# Fitting a minibinder to CbpM

The binder covers a long helix of the chaperone modulatory protein CbpM from Rhodobacterales, where charged side chains flank a hydrophobic stripe, and reaches onto the neighboring strands and loops. All structures and binding outcomes here are computed predictions, not measurements.

Target sequence: MLETTRIKGGRWEARSKAQDRPELEVRHLGEVLEGLEVSGGPGDWRIVQPIPRELLNEGVLTFLVCRKGREEIVDRFTLVAGAPLAEDLRAEIALLRAELDLLKRAFRQHCAESEG

Starting binder, 80 residues in three helices: SIEEALETLSIFRKKLKFFRKNIEKLYEFFKELNERIREEEGEEEESEEEEQEKIFELFEYFLDTMYAETLALAIKKLNQ

In silico complex, binder last:
């Protein structure tokens, strides 16, 4: 499964701990995006999908991460982009992201403490 | 409206705080879910490390999905 997903610099990035090289594609409105790159190796794959610049200016976009050549969805992500959002909305999204990250760290810590 | 969008995001953020304060119950939920999936798929034994990884993966998928749906809903309300 995909971990540590984020968007930065116009690219969606994720990691995978799978042994086999991930065979994935990212779709937008049913069309497969170009330029997906996979690097790293077994147990530590890095997946990078460039997002077309014209899409980065289109407001809210939803992308599906699918197994290559299949309709099996393994992840999805939403990009909030386009025209300037109200400062209050940007601030609330930032607070939401911070709380999301806090929860993920707490859960991972609890998983580590439950090993054994 | 922007007020409805902000409220949507705020409600979800409060839910995340609630989950964090109740992390043990949240963990047990996903541990149970993983066990049911294993039974339905007929999988053999997992190491403790494999089990924890799968529990976290289930949790992360669920959480990221809720986040994405919440953002989409907030933007929809912004445009109403």
């Amino acid at each position: 499964m995909l971990e540590t997903t984020r968007i930065k610099g116009g690219r969606w990035e994720a990691r995978s701990k799978a042994q086999d090289r991930p065979e994935l594609e990212v779709r937008h409105l049913g069309e497969v995006l170009e330029g997906l790159e996979v690097s790293g190796g077994p147990g530590d794959w890095r997946i990078v999908q460039p997002i077309p610049r014209e899409l980065l200016n289109e407001g809210v976009l939803t992308f599906l991460v699918c197994r290559k050549g299949r309709e099996e969805i393994v992840d999805r992500f939403t990009l909030v982009a386009g025209a300037p959002l109200a400062e209050d909305l940007r601030a609330e999204i930032a607070l939401l992201r911070a709380e999301l990250d806090l929860l993920k760290r707490a859960f991972r810590q609890h998983c580590a403490e439950s090993e054994g | 409206s922007i007020e409805e969008a902000l409220e949507t995001l705020s409600i979800f953020r409060k839910k995340l705080k609630f989950f964090r304060k109740n992390i043990e119950k949240l963990y047990e939920f996903f541990k149970e879910l993983n066990e049911r999936i294993r039974e339905e798929e007929g999988e053999e034994e997992e190491s403790e490390e494999e089990e924890q990884e799968k529990i976290f993966e289930l949790f992360e998928y669920f959480l990221d999905t809720m986040y994405a749906e919440t953002l989409a809903l907030a933007i929809k309300k912004l445009n109403q």

Each candidate is made from, and compared with, the parent, meaning the best design so far. Residues belong to the binder unless marked as the target's.

## The groove between helix and strands

Does E60S+D64E cost any binding? No, predicted binding improves. On helix 3, S60 trades a salt bridge to target K104 for a hydrogen bond. E64 keeps its own bridge to that lysine, adds others to target R76 and R97, and rests against target L64 and I73. Its longer reach plausibly outweighs the nearby negative charge of target D101, although neither replacement is tested alone. This candidate becomes the parent.

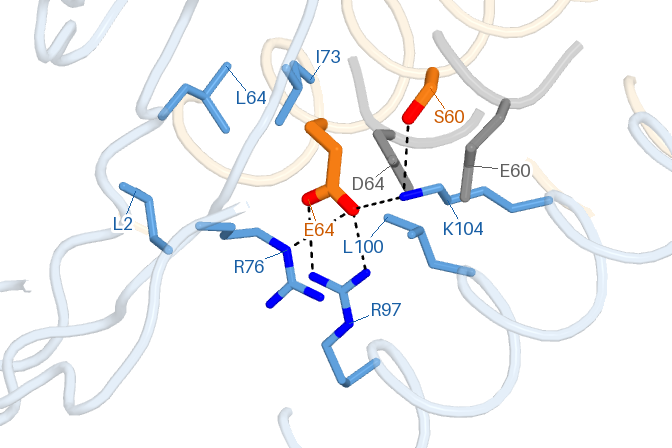
D64E and E60S near target R76, R97 and K104, with old side chains gray, new ones orange and target residues blue. Dashes in these pictures mark polar contacts in a single prediction; the text counts only contacts that most of the models share.

## Around the rim

Does L6F+E53V help, hurt or make little difference? It is neutral in the prediction. The ring of F6 on helix 1 adds target D88 to its neighbors, while V53 on helix 3 gives up a salt bridge to target R108. Gain and loss may cancel, and the parent stays.

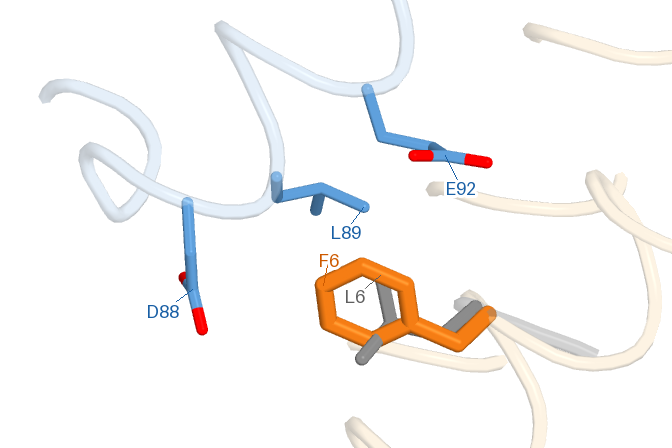
L6F beside target D88, L89 and E92.

Would a colleague be justified in expecting weaker binding from S10R+L26V+E41R? No, predicted binding is comparable. Two previously unengaged positions form salt bridges, R10 to target E92 and R41 to target E71, and V26 settles against target F107. However, R13 loses its bridge to target E99. The extra charge pairs bring no clear gain and are not kept.

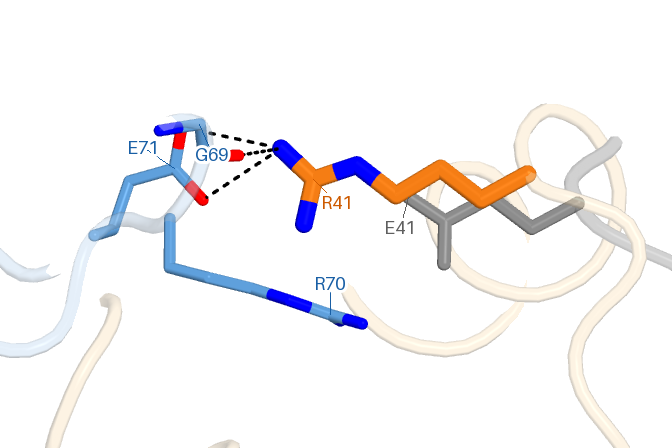
E41R near target G69, R70 and E71.

Is Q52N+I75L harmful or helpful? Neither, as modelled, so the parent stands. The shorter N52 hydrogen-bonds to the backbone of target C111 but leaves target E115. At the other end of helix 3, L75 firms up glancing contacts with target G59 and V60.

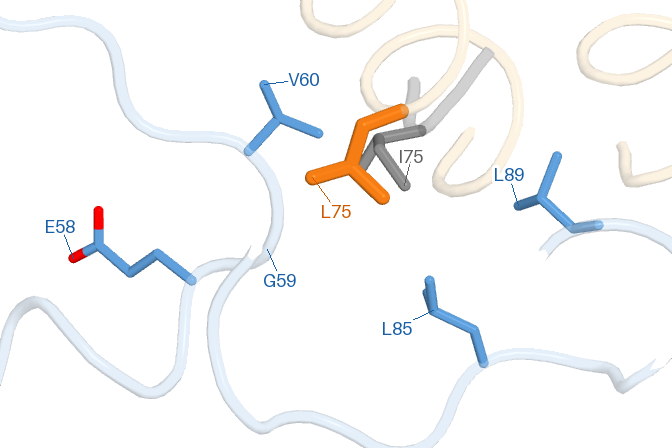
I75L near target G59, V60 and L85.

## The strand face and the hydrophobic stripe

Does L26V+E57D+Y61F undermine what the parent does well? No, it keeps pace in the prediction, without displacing it. F61 loses the hydrogen bond to target R27 but still lies against target L64, E71 and I73, suggesting that the hydroxyl is dispensable. Position 26 still only grazes target F107, and D57 remains near the like charge of target E72.

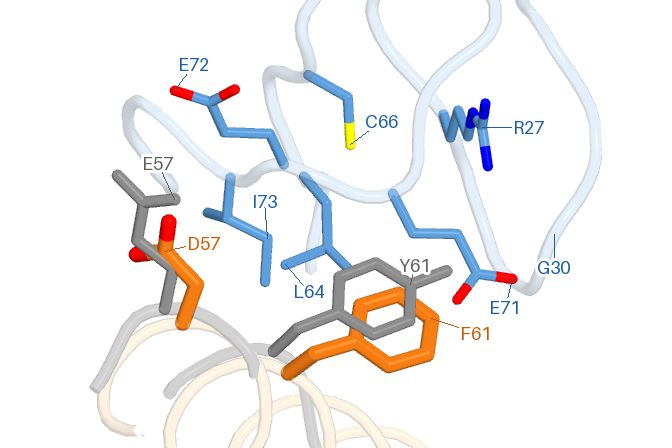
Y61F and E57D among target R27, L64, E72 and I73.

Is there a price for L16E+I23E? Yes, predicted binding weakens, and the candidate is dropped. E16 puts an acid against target E99 and L100 where leucine sat, and E23 loosens isoleucine's hold on target A106 and F107. Charge repulsion and the cost of burying carboxylates are likely causes.

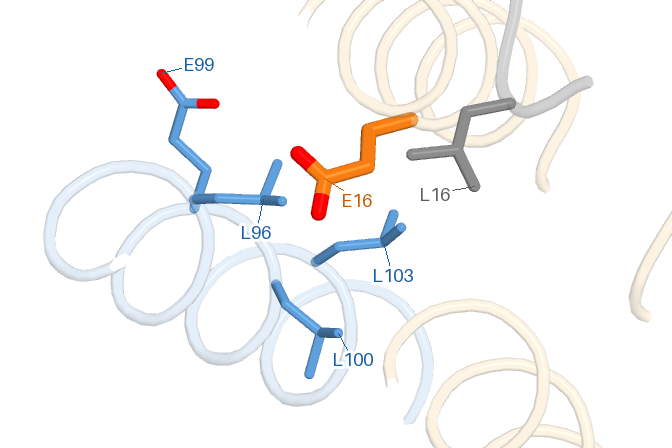
L16E facing target E99, L100 and L103.

How does F19N+Y61A+L71F rate? It hurts modelled binding and is set aside. Alanine gives up all of the tyrosine's contacts, including target R27, L64 and I73. N19 still meets target L103, though with a polar group, and position 71 still meets target I93. Either lost ring could contribute.

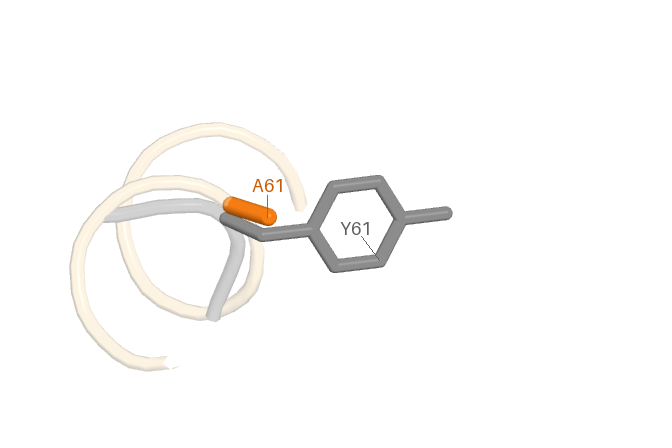
Y61A, with the old binder laid onto the new pose and no target residue close enough to draw.

Is it true that I23L+Q52D+F56I binds more poorly? No, computed binding is similar, and the parent remains. L23 adds target H110 to its contacts, and I56 shifts from target K104 toward target F107 and C111, while D52 largely withdraws. Other hydrophobic shapes seem acceptable at 23 and 56.

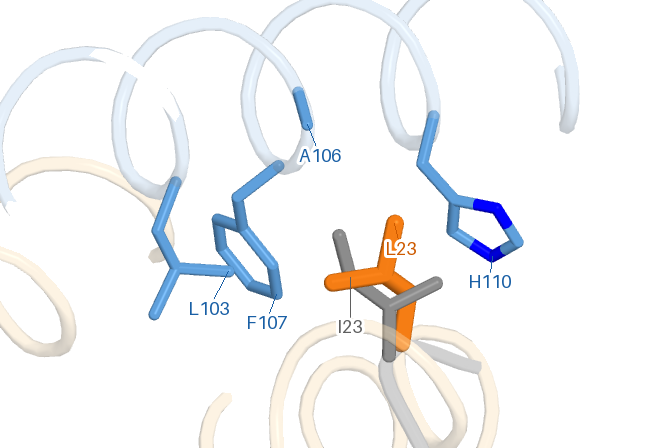
I23L against target A106, F107 and H110.

## Charged sites along the long helix

Does I2K+E46I+E57D harm or help the complex? It helps predicted binding, and all three replacements pass into the new parent. K2 exchanges hydrophobic contact with target L89 for a salt bridge to target D88. Loop position 46 has no lasting contact before or after, and D57 stays beside target E72. The new bridge is a plausible explanation, but no candidate isolates it.

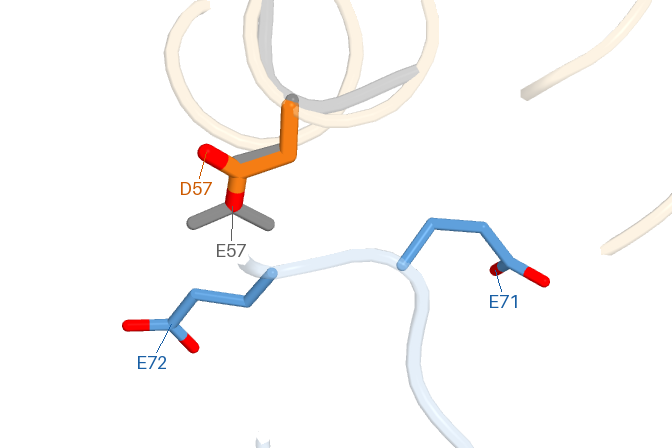
E57D next to target E71 and E72.

Does S60T+Y61M+L78I erode the parent's strengths? Yes, the model predicts weaker binding, so it is discarded. T60 touches target K104 without serine's hydrogen bond, and M61 loses target R27, L64, C66 and E71. I78 preserves contact with target L89, which points suspicion toward the other two replacements.

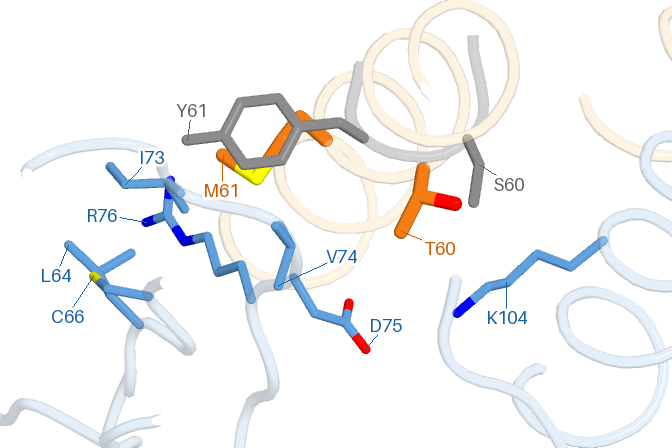
Y61M and S60T near target I73, R76 and K104.

Is any binding lost with I23Y+L58N+S60D? No, predicted binding holds, and the parent is unchanged. D60 turns the hydrogen bond to target K104 into a salt bridge, so that lysine still has a polar partner. Y23 keeps target F107 while exchanging target A106 for H110, and N58 eases away from target E71.

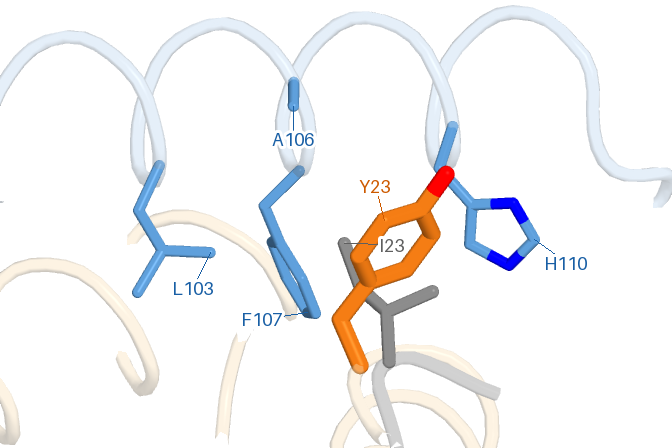
I23Y beside target A106, F107 and H110.

Is K2M+F56E+S60G a gain, a loss or neutral? It is a predicted loss and is not kept. M2 forfeits the salt bridge to target D88, and G60 the hydrogen bond to target K104. E56 pairs with target R108 but no longer covers target K104 as the ring did. That new pair apparently cannot repay the losses.

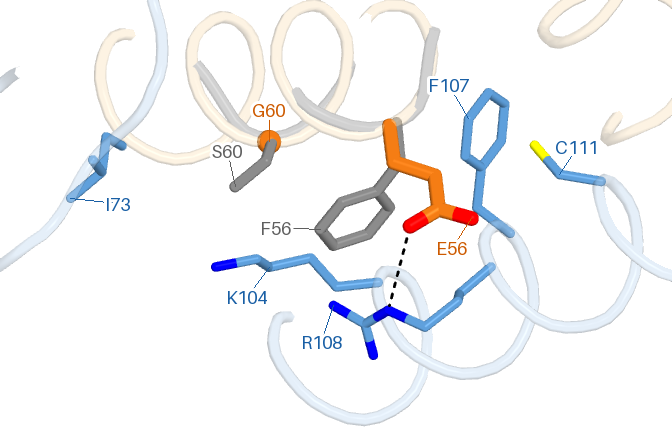
F56E and S60G near target K104, R108 and C111.

If a colleague expects F12R+R13H+Y61M to bind less well, does the prediction agree? Yes, and the parent stays. H13 lacks arginine's salt bridges to target E92 and E99. R12 brings charge onto the hydrophobic stripe and loses target L100, while M61 again covers less of the strands. Any of these could matter.

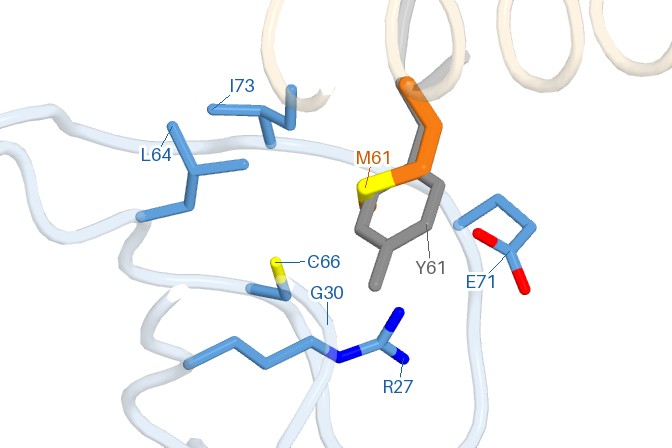
Y61M with target R27, L64, E71 and I73.

Is E48S+F56L+S60A helpful or harmful? It is harmful in the model and is left behind. S48 retreats from target E115, L56 shifts from target K104 to F107, and A60 cannot offer serine's hydrogen bond. Since isoleucine is tolerated at 56 with a similar shift, the missing polar partner for target K104 is a reasonable suspect.

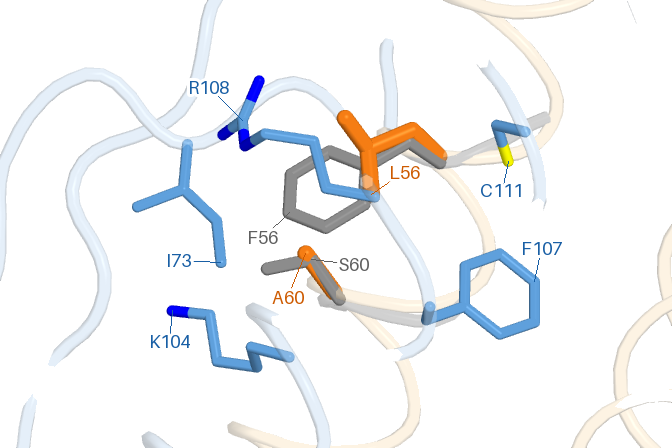
F56L and S60A near target K104, F107 and R108.

Does I23L+F56Y+D57N weaken the parent's hold? No, it is predicted to stay level, and the parent carries on. L23 and Y56 keep their predecessors' contacts. N57 removes a like charge beside target E72 without evident benefit, so that repulsion may be mild.

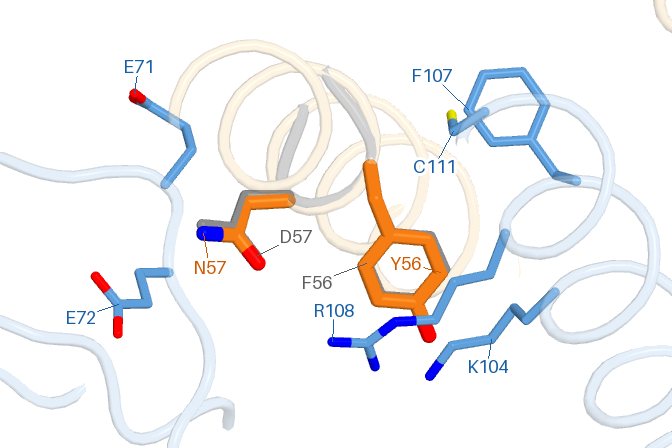
F56Y and D57N near target E72, K104 and R108.

Does L6Y+R13K+Y27F sacrifice any binding? Yes, computed binding falls, and the candidate is dropped. Y6 gains hydrogen bonds to target D88 and L89, but K2 no longer nestles against that aspartate. K13, though still positive, loses the bridges to target E92 and E99. F27 keeps tyrosine's contacts, so helix 1 is the likelier source of trouble.

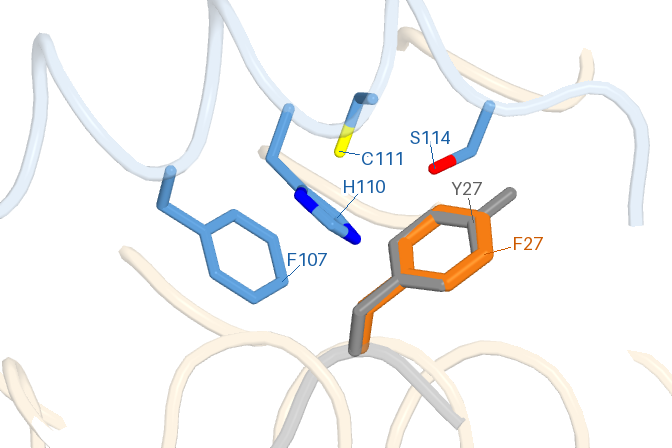
Y27F against target F107, H110, C111 and S114.

## The loops and the adjoining groove

Where does E53K+T65V+A68E stand against the parent? It improves predicted binding and becomes the new parent. Position 53, previously unengaged, forms a salt bridge to target E72. Where alanine met only target T62, E68 also reaches target L29 and L64 and hydrogen-bonds to the backbone of target L29. V65, like threonine, only brushes target L64. Either new attachment to the loops may explain the gain.

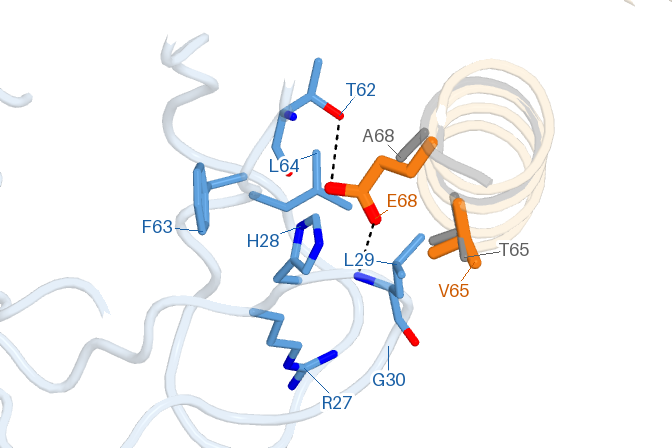
A68E and T65V near target L29, T62 and L64.

Should we expect poorer binding from K2N+Q52D+E64D? Yes, predicted binding is far poorer, and the parent stays. D64 keeps only its bridge to target K104, losing those to target R76 and R97. N2 reduces the bridge with target D88 to a hydrogen bond, D52 sits near the like charge of target E115, and K53 parts from target E72. The large drop probably reflects several losses together.

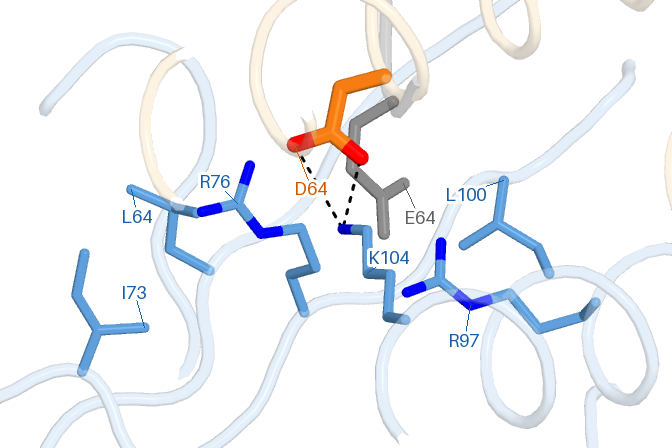
E64D among target I73, R76, R97 and K104.

## The whole interface

The best design carries I2K+E46I+E53K+E57D+S60 and E64 from the first candidate, together with T65V+A68E. It is predicted to bind far better than the start.

Final sequence: SKEEALETLSIFRKKLKFFRKNIEKLYEFFKELNERIREEEGEEEISEEEEQKKIFDLFSYFLEVMYEETLALAIKKLNQ

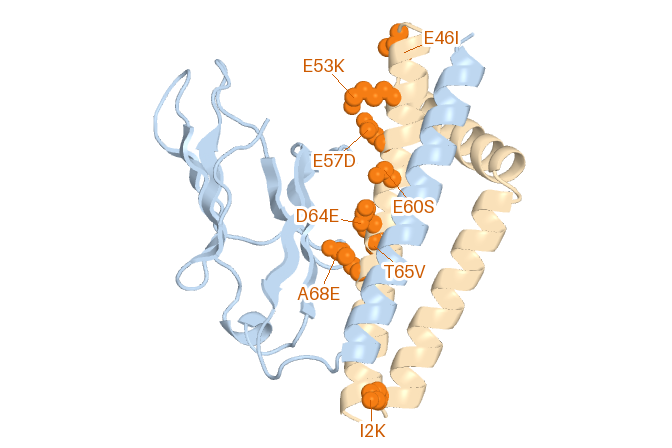
The final complex, with the target pale blue, the binder pale orange and side chains that differ from the start as orange spheres.

Because replacements come in groups, the preferences at single positions are inferences. The predictions favor hydrophobic side chains at binder positions 12, 16, 19 and 23, joining F59, L63 and Y67 along the stripe of target L96, L100, L103 and F107. They also favor an aromatic ring at 61 against the strands, and accept phenylalanine, tyrosine or isoleucine at 56.

Around this core, they favor polar groups with suitable reach: lysine at 2 for target D88, arginine at 13 for target E92, serine or aspartate at 60 for target K104, and glutamate at 64 for target R76, R97 and K104. Lysine at 53 and glutamate at 68 extend the interface onto the target's loops.

They disfavor acids at 16 and 23, alanine or methionine at 61, leaving position 60 without a polar bond, and shorter side chains at 13 or 64, even when the charge is preserved.